Student: The target is carbon monoxide dehydrogenase subunit G from Polaribacter, and the site takes in a helical stretch with neighbouring strands and loops. The binder is a 63-residue minibinder.

Target sequence: MNITGNKVVIDKSQEELFNFFSDLNNFEKIMPENTQKFEVDGDSFLFSLPGMPEIRLVLKEKTEFSNITLGAASSKLSFALAADIVKIEDTKSEVSLNFNGDFNPMMAMMVKKPLSKFVDTLTENISKL

Starting binder: NEEEEEEELLKEAFALIEELRERGNEKGARIAVYVAFKLAQGEGEIEYIKRMIKVVRKLLKEQ

Modelled complex:
Amino acid sequence: MNITGNKVVIDKSQEELFNFFSDLNNFEKIMPENTQKFEVDGDSFLFSLPGMPEIRLVLKEKTEFSNITLGAASSKLSFALAADIVKIEDTKSEVSLNFNGDFNPMMAMMVKKPLSKFVDTLTENISKL
Amino acid sequence: NEEEEEEELLKEAFALIEELRERGNEKGARIAVYVAFKLAQGEGEIEYIKRMIKVVRKLLKEQ
Repeated sequence: MNITGNKVVIDKSQEELFNFFSDLNNFEKIMPENTQKFEVDGDSFLFSLPGMPEIRLVLKEKTEFSNITLGAASSKLSFALAADIVKIEDTKSEVSLNFNGDFNPMMAMMVKKPLSKFVDTLTENISKL
Repeated sequence: NEEEEEEELLKEAFALIEELRERGNEKGARIAVYVAFKLAQGEGEIEYIKRMIKVVRKLLKEQ
């Protein structure tokens, strides 16, 4: 399963956006309005959306200042949400999100639509920063 | 230990998903998927998860 959001251009530096995504408390600012649960715990956050179970994303990798990758909390699941930040100008950057995961077919069926909307909404909210 | 118990419950949840899907029980299969996600991420209390698995087993028997 692979979900890629639209590329959006933001009037912020690459470093500003990298720092924004590096602080998981900031994800609350871009979550969908229909988010049922959002809880930060250290380098992770747990969220839930209508129609799917809770998902925990854990900070896995940071590459200054171009990428932040969040991933599954355990080896029993394989998924990741990545933010790619491309510098356009000193105070203008392009952001794109990608969610990928290997799920059991029934699990994939249950979460694909909510996660696709999640990525789209995060992307839209990021464009408004 | 608790981690080993969780792993065995996860294997059971996956087996229940497959059997319920094969029998056409979409409701039961969806509940088993919720259980599998909770177990795989270590979310929720083990006793609550065991009760949910009992519910899924009952749905399988009602076929």

Tutor: Every structure and binding outcome here comes from computational prediction, with nothing measured. The starting binder has no reliable placement on the target, and it serves as the current lead until a variant beats it.

Student: What is the expected outcome of the first step, Leu10→Glu/Phe14→His/Glu18→Val/Phe37→Ala?

Tutor: Binding is likely impaired. The binder gives up large hydrophobic side chains at 10 and 14 in helix 1 and at 37 in helix 2, perhaps leaving less surface to bury. Neither design docks convincingly, so contacts cannot confirm that.

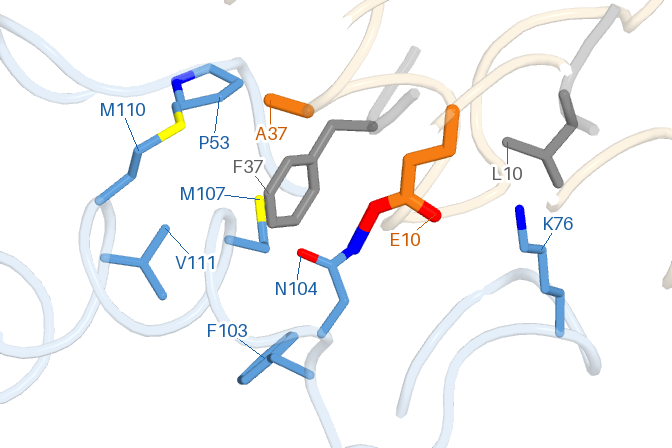
Phe37→Ala and Leu10→Glu, with old side chains gray, new ones orange, and target residues including Pro53, Lys76 and Met107 blue. Throughout, dashed lines are the polar contacts of just the one model drawn; only those that persist from model to model count as bonds in the text.

Student: Is Glu18→Trp/Glu26→Trp/Phe37→Val/Glu43→Tyr tighter or looser than the start?

Tutor: Looser, by prediction, so the start remains the lead. Aromatics replace acids in both helices and at loop position 43, while position 37 loses its ring. The placement stays uncertain, leaving no contacts to explain the result.

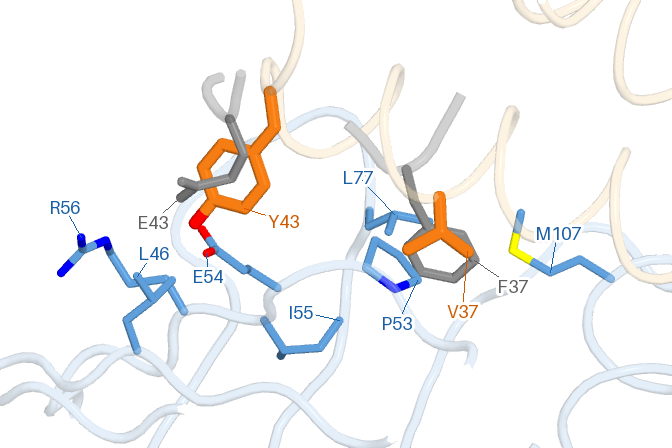
Phe37→Val and Glu43→Tyr with target Leu46, Ile55, Arg56 and Leu77.

Student: Phe14→Tyr/Glu26→Phe: gain, loss, or wash?

Tutor: A large predicted gain, and both substitutions carry forward. The binder now takes a definite position, with Tyr14 in helix 1 against target Met107 and Phe26 in helix 2 grazing target Met106. Aromatic rings suit the flexible, nonpolar side chain of methionine, which may help, but neither substitution can be credited alone.

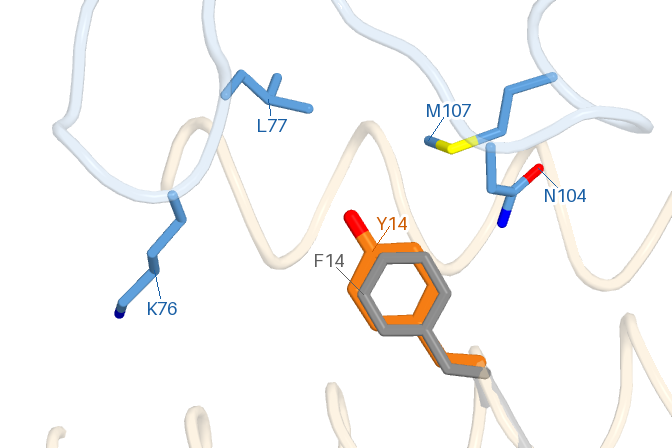
Phe14→Tyr with target Lys76, Leu77, Asn104 and Met107.

Student: Would you expect Glu7→Asp/Glu8→Arg/Leu20→Gly/Arg30→Met to destabilise the complex?

Tutor: Yes, it is likely less stable, and the lead stands. Binder position 7 keeps its salt bridge to target Lys76, and 30 still meets target Met110. Positions 8 and 20 have no lasting contact before or after. Elsewhere, binder Ala40 reaches target Lys76, but some packing against target Met106 and Val111 disappears. Glycine may weaken helix 1.

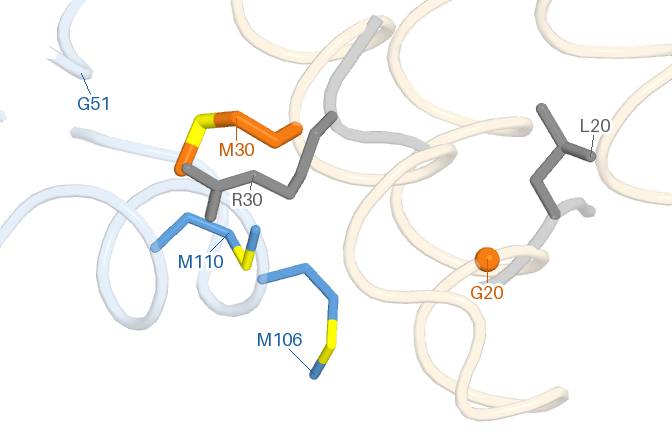
Arg30→Met and Leu20→Gly with target Gly51, Met106 and Met110.

Student: Which binds more tightly, Arg21→Val/Glu43→Asp or the current lead?

Tutor: The lead, by a wide predicted margin. In helix 1, Val21 extends the arginine's contact with target Met106 to Met109 and Met110. In this model, however, Asp43 loses the glutamate's contact with target Leu46 and salt bridge to target Arg56, while binder Ala29 and Val33 leave target Met106. These mixed changes do not readily explain so large a drop.

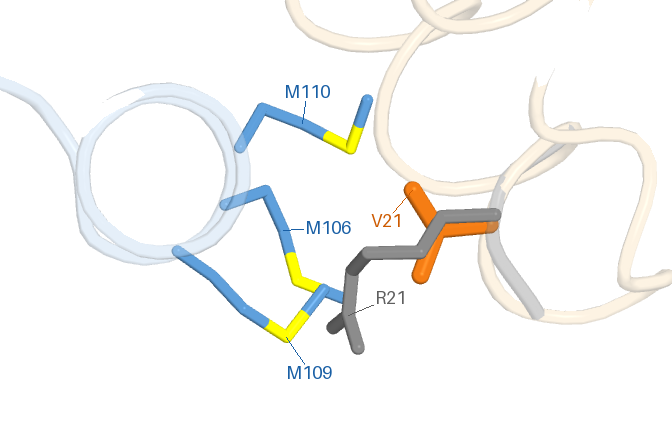
Arg21→Val with target Met106, Met109 and Met110, the old binder overlaid on the new pose.

Student: What is the outlook for Glu7→Arg/Tyr14→Gly?

Tutor: Binding is likely much impaired, and the binder no longer settles in place. Glu7 pairs with target Lys76 in the lead, so arginine could bring like charges together. Glycine also removes the ring resting against target Met107 and may loosen the helix.

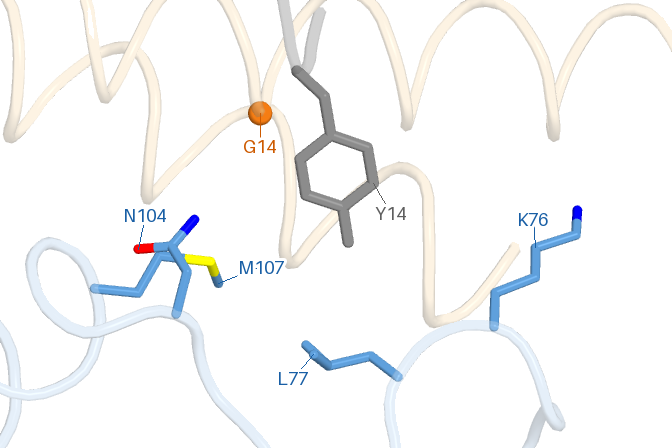
Tyr14→Gly with target Lys76, Leu77, Asn104 and Met107.

Student: Tighter or looser with Arg21→Val/Arg30→Met/Ala36→Val?

Tutor: Tighter in the prediction, making this the current lead. Val21 reaches target Met109 and Met110 as well as Met106, Met30 keeps the contact with target Met110, and Val36 in helix 2 sits against target Met107, which alanine only brushes. Binder Phe26 and Ala29 also gain target Met110, although some packing with Met106 and Val111 goes. Nonpolar side chains plausibly suit this methionine-rich helix, but the substitutions at 21 and 30 each appear in an earlier losing step, so the credit belongs to the combination.

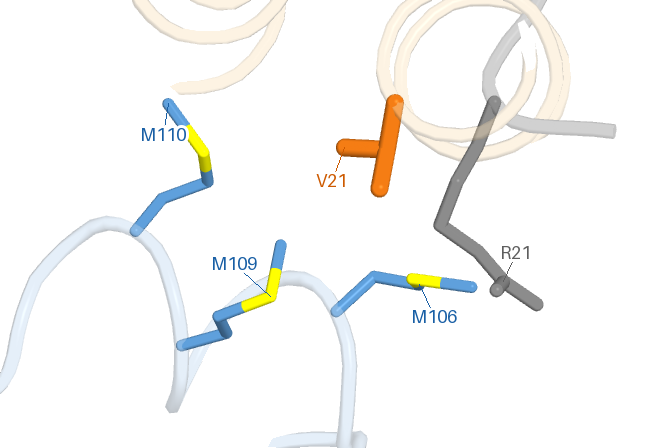
Arg21→Val with target Met106, Met109 and Met110.

Student: A quick check on Val33→Ala/Tyr34→Leu/Phe37→Tyr: gain, loss, or wash?

Tutor: A large predicted loss, with no dependable docking. In the lead's helix 2, Val33 touches target Met107 and Met110, Tyr34 hydrogen-bonds to the backbone of target Met52, and Phe37 nestles among target Pro53, Ile55, Leu77, Phe103 and Met107. Alanine may leave a gap, and a tyrosine hydroxyl may be costly to bury in that greasy pocket.

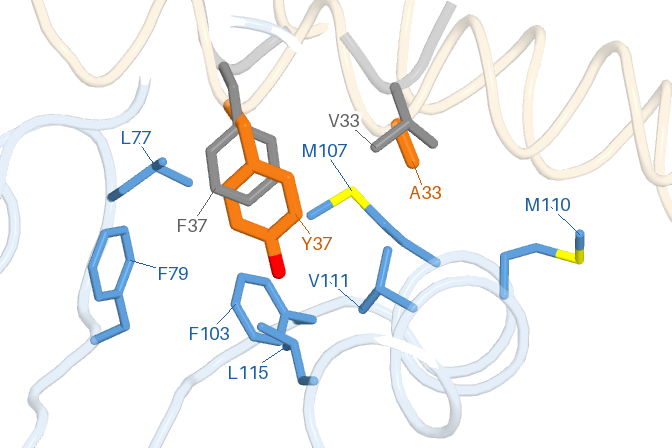
Phe37→Tyr and Val33→Ala with target Leu77, Phe79, Phe103, Met107 and Met110.

Student: Would Phe26→Tyr/Val33→Leu/Tyr34→Phe destabilise the complex?

Tutor: Yes, severely, according to the model, which cannot place this variant reliably. The substitutions look conservative, yet they add a hydroxyl to the ring beside target Met110, enlarge the side chain against target Met107, and remove the hydroxyl available to target Met52. Crowding at binder position 33 is one possible cause.

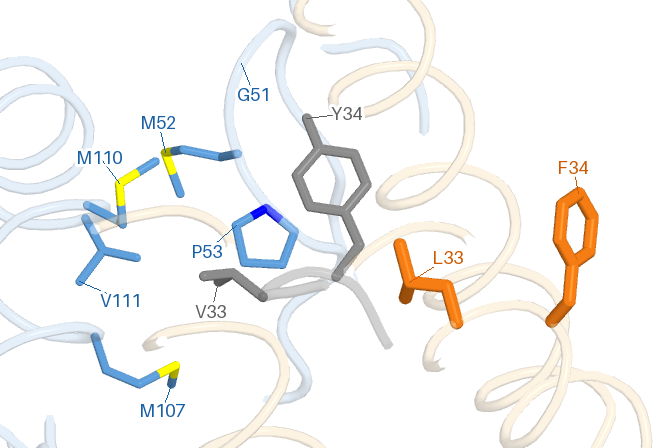
Val33→Leu and Tyr34→Phe with target Met52, Pro53, Met107 and Met110, the variant overlaid on the earlier pose.

Student: Compare Ala29→Asn/Lys38→Leu with the current lead: which holds the target better?

Tutor: The lead is expected to bind far more tightly. In helix 2, position 29 trades target Met110 for Pro114, and 38 goes from skimming target Glu54 to lying against Pro53 and Ile55. The binder sits differently, so these contacts are not simple additions to the old interface. Polar asparagine may fit poorly against methionine.

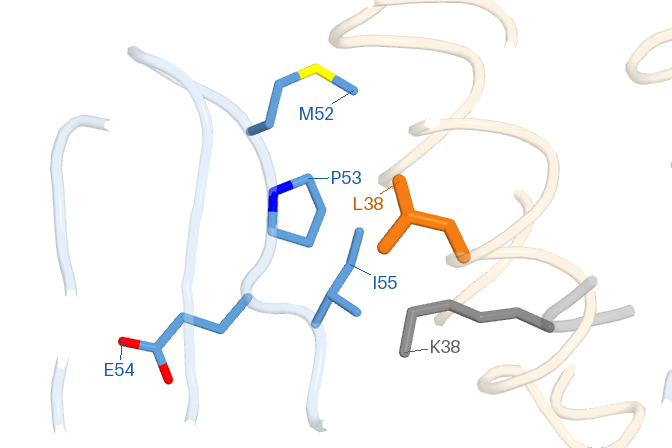
Lys38→Leu with target Pro53, Glu54 and Ile55, the old binder overlaid on the new pose.

Student: What should I expect from Met30→Pro/Ala40→Leu/Gln41→Met/Glu43→Lys?

Tutor: Likely much weaker binding, with no settled arrangement. Proline can disrupt helix 2, and leucine may crowd the spot where Ala40 meets target Ser74, Lys76 and Leu77. Methionine cannot reproduce Gln41's hydrogen bonds to the target backbone at Glu54 and Arg56, and Lys43 reverses the charge paired with that arginine. Any of these could contribute.

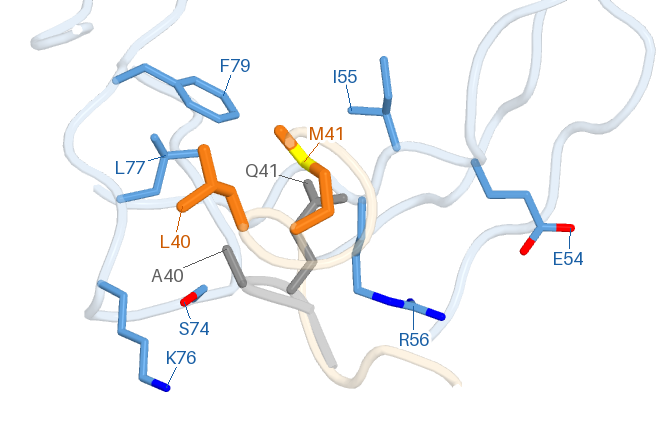
Gln41→Met and Ala40→Leu with target Glu54, Arg56, Ser74 and Leu77.

Student: Does Glu18→Met/Lys38→Phe make a tighter or a looser binder?

Tutor: A far looser one in the prediction, and its position becomes uncertain. In the lead, Glu18 only grazes target Met106, as Lys38 does target Glu54, so the contacts explain little. Charged residues may simply suit these edge positions better than hydrophobic ones.

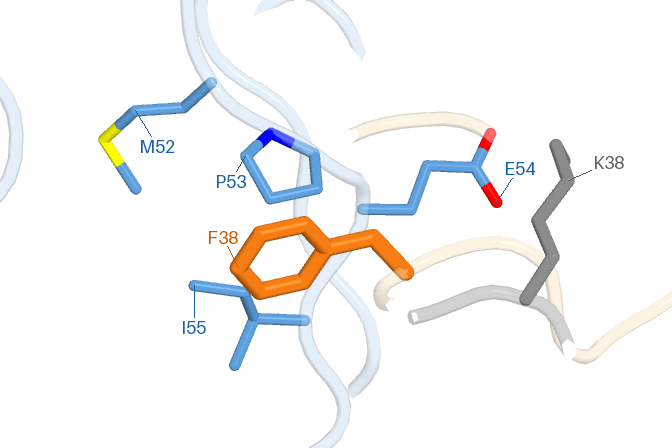
Lys38→Phe with target Pro53, Glu54 and Ile55, the variant overlaid on the earlier pose.

Student: Is Tyr34→Trp/Gln41→Arg a gain, a loss, or a wash?

Tutor: A predicted loss. Trp34 keeps target Pro53 but lets go of Met52. Arg41 gains target Leu46 and a salt bridge to Glu54, yet forfeits glutamine's hydrogen bonds to the backbone and brings positive charge near target Arg56. Binder Phe37 and Ala40 also lose contacts. The new salt bridge apparently cannot offset those costs.

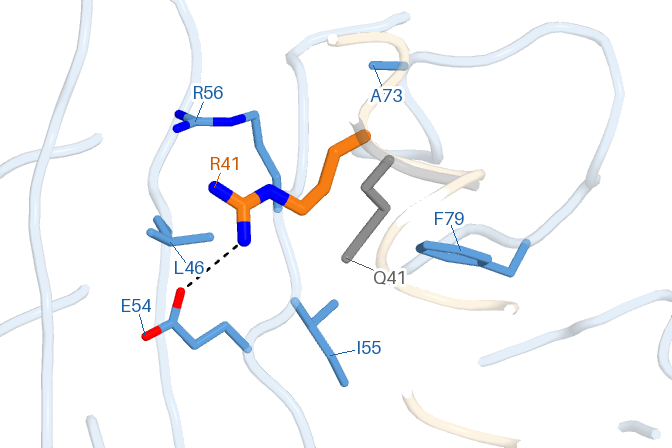
Gln41→Arg with target Leu46, Glu54 and Arg56.

Student: Do you expect Tyr14→Ala/Phe26→Trp/Val33→Ala/Glu43→Gln to destabilise the complex?

Tutor: Yes, it is likely much less stable, and no clear binding mode emerges. The alanines trim side chains that meet target Asn104, Met107 and Met110 in the lead. Tryptophan adds bulk beside that last methionine, and glutamine removes the charge facing target Arg56. Their effects cannot be separated.

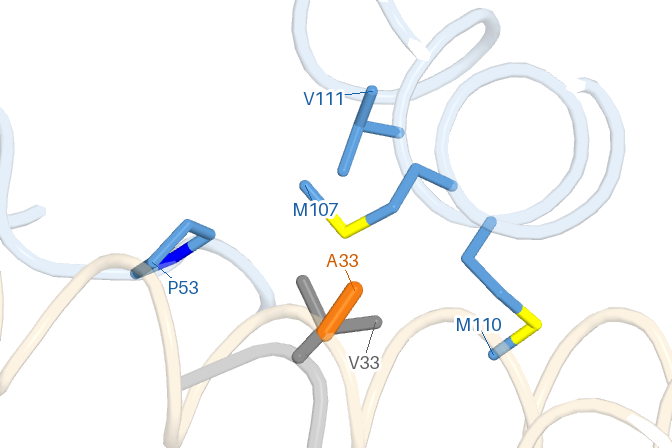
Val33→Ala with target Pro53, Met107 and Met110, the variant overlaid on the earlier pose.

Student: Which is tighter, Tyr14→Phe/Glu18→Asp/Phe26→Met/Phe37→Glu or the current lead?

Tutor: The predictions strongly favor the lead, and the variant has no trustworthy placement. The first three substitutions alter residues near target Asn104, Met106 and Met110. Glu37 is the most obvious chemical suspect, since it offers a charge to the hydrophobic pocket that phenylalanine fills, but this step does not isolate it.

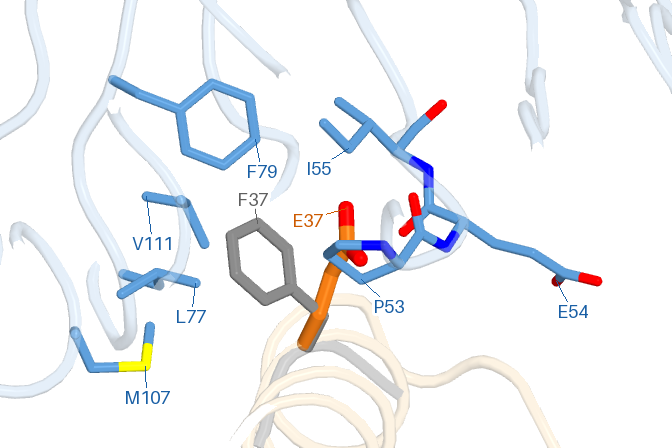
Phe37→Glu with target Pro53, Ile55, Leu77 and Met107, the variant overlaid on the earlier pose.

Student: How is Phe26→Ala/Met30→Thr/Phe37→Gln expected to fare?

Tutor: Binding is likely greatly impaired, and the docking is again unresolved. Smaller side chains at 26 and 30 would cover less of target Met110. Glutamine at 37 is neutral, but probably still too polar to stand in for the ring.

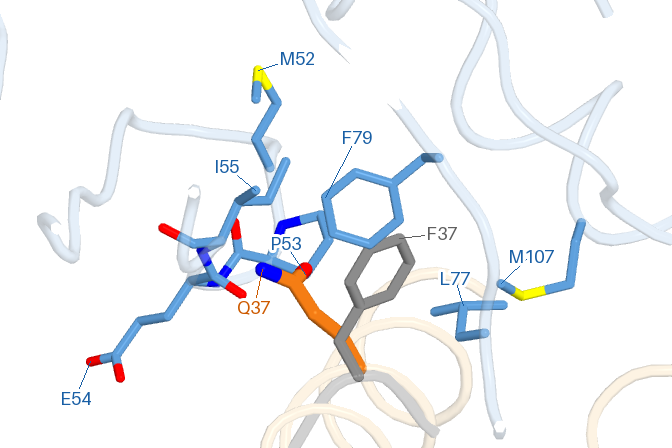
Phe37→Gln with target Ile55, Leu77, Phe79 and Met107, the variant overlaid on the earlier pose.

Student: Is Ala29→Ile/Met30→Ala/Tyr34→Lys tighter or looser?

Tutor: Neither; predicted affinity is about the same, so the lead is kept. Ile29 maintains contact with target Met110, while binder positions 26 and 30 lose it. Lys34 gives up target Met52 but stays against Pro53, which binder Val33 now reaches too. The larger residue at 29 may compensate for the smaller one at 30.

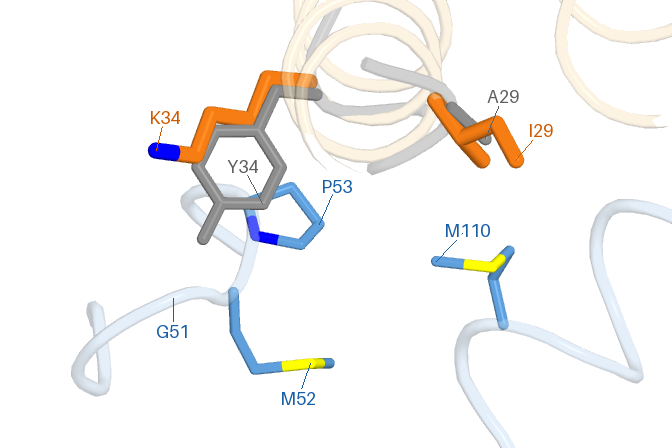
Tyr34→Lys and Ala29→Ile with target Met52, Pro53 and Met110.

Student: Gain, loss, or wash for Glu7→Asp/Ala13→Leu/Tyr34→Asn/Glu43→Asp?

Tutor: A predicted gain, and all four enter the current lead. Asp7 forms a salt bridge to target Lys76, which Glu7 no longer makes in the preceding lead, and binder Glu6 joins in. Asn34 stays against target Pro53 while the hydrogen bond moves from the backbone of Met52 to that of Glu54. Asp43 loses target Leu46 but this time keeps the bridge to Arg56. Leu13, in helix 1, has no lasting target contact, like the alanine it replaces. Better polar pairing around the hydrophobic centre may explain the joint effect.

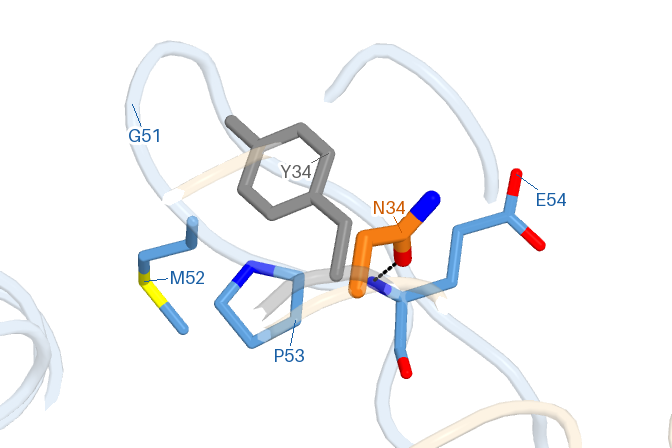
Tyr34→Asn with target Gly51, Met52, Pro53 and Glu54.

Student: Would Ile17→Met/Phe37→Tyr/Lys38→Ile destabilise that complex?

Tutor: Yes, the expected destabilisation is large, and the binder loses its defined position. Methionine reshapes helix 1 where Ile17 meets target Met107, and Ile38 cannot make the salt bridge that Lys38 now forms with target Glu54. Tyrosine again offers a hydroxyl to a nonpolar pocket, a plausible liability, though it is never tried alone.

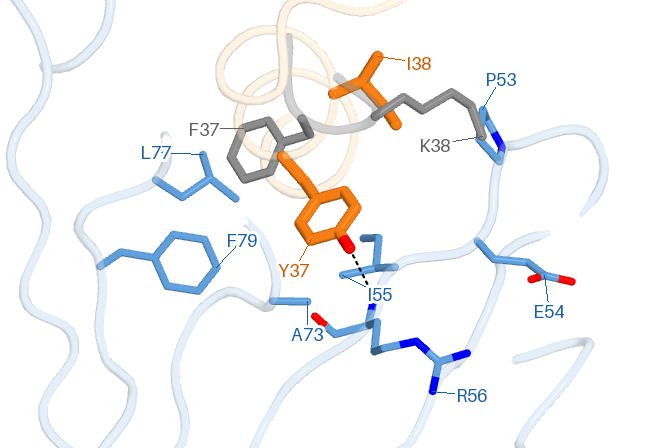
Phe37→Tyr and Lys38→Ile with target Glu54, Ile55, Leu77 and Phe79.

Student: Which design comes out best overall?

Tutor: The one combining Glu7→Asp/Ala13→Leu/Phe14→Tyr/Arg21→Val/Glu26→Phe/Arg30→Met/Tyr34→Asn/Ala36→Val/Glu43→Asp. It is predicted to bind far better than the start, with a confidently modelled interface.

Final binder: NEEEEEDELLKELYALIEELVERGNFKGAMIAVNVVFKLAQGDGEIEYIKRMIKVVRKLLKEQ

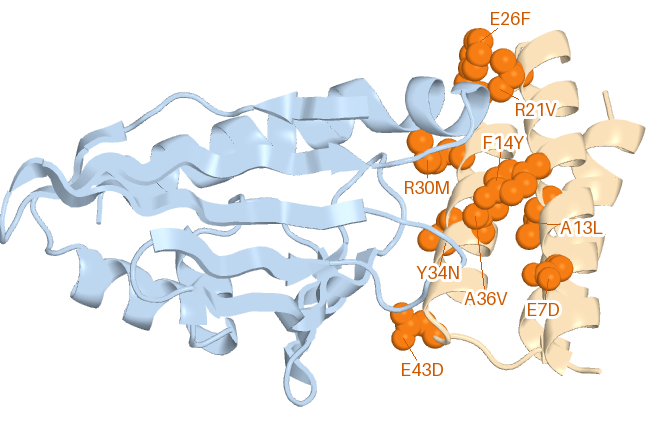
The final complex, with the target pale blue, the binder pale orange, and side chains that differ from the start as orange spheres.

Student: So what does this target want from a binder?

Tutor: The predictions favor a largely nonpolar face over the target's methionines. Binder Tyr14, Ile17, Val33 and Val36 cover target Met107, binder Val21 meets target Met106 and Met109, and binder Phe26, Ala29 and Met30 surround target Met110. They also favor phenylalanine at 37, in the pocket of target Pro53, Ile55, Leu77, Phe79, Phe103 and Met107. Every variant replacing it fares worse, though always alongside other substitutions.

Around that centre, the favored design uses Asn34 and Gln41 to hydrogen-bond to the target backbone, and keeps a small Ala40 beside target Ser74. Its charges complement the target's, with acids at 6 and 7 for target Lys76, an acid at 43 for target Arg56, and lysine at 38 for target Glu54. Binder positions 29, 30 and 34 show some latitude.

The predictions lean against polar or small residues at 37, resizing Val33, hydrophobic replacements at 38, positive charges facing target Arg56 or Lys76, and glycine or proline within the binder's helices.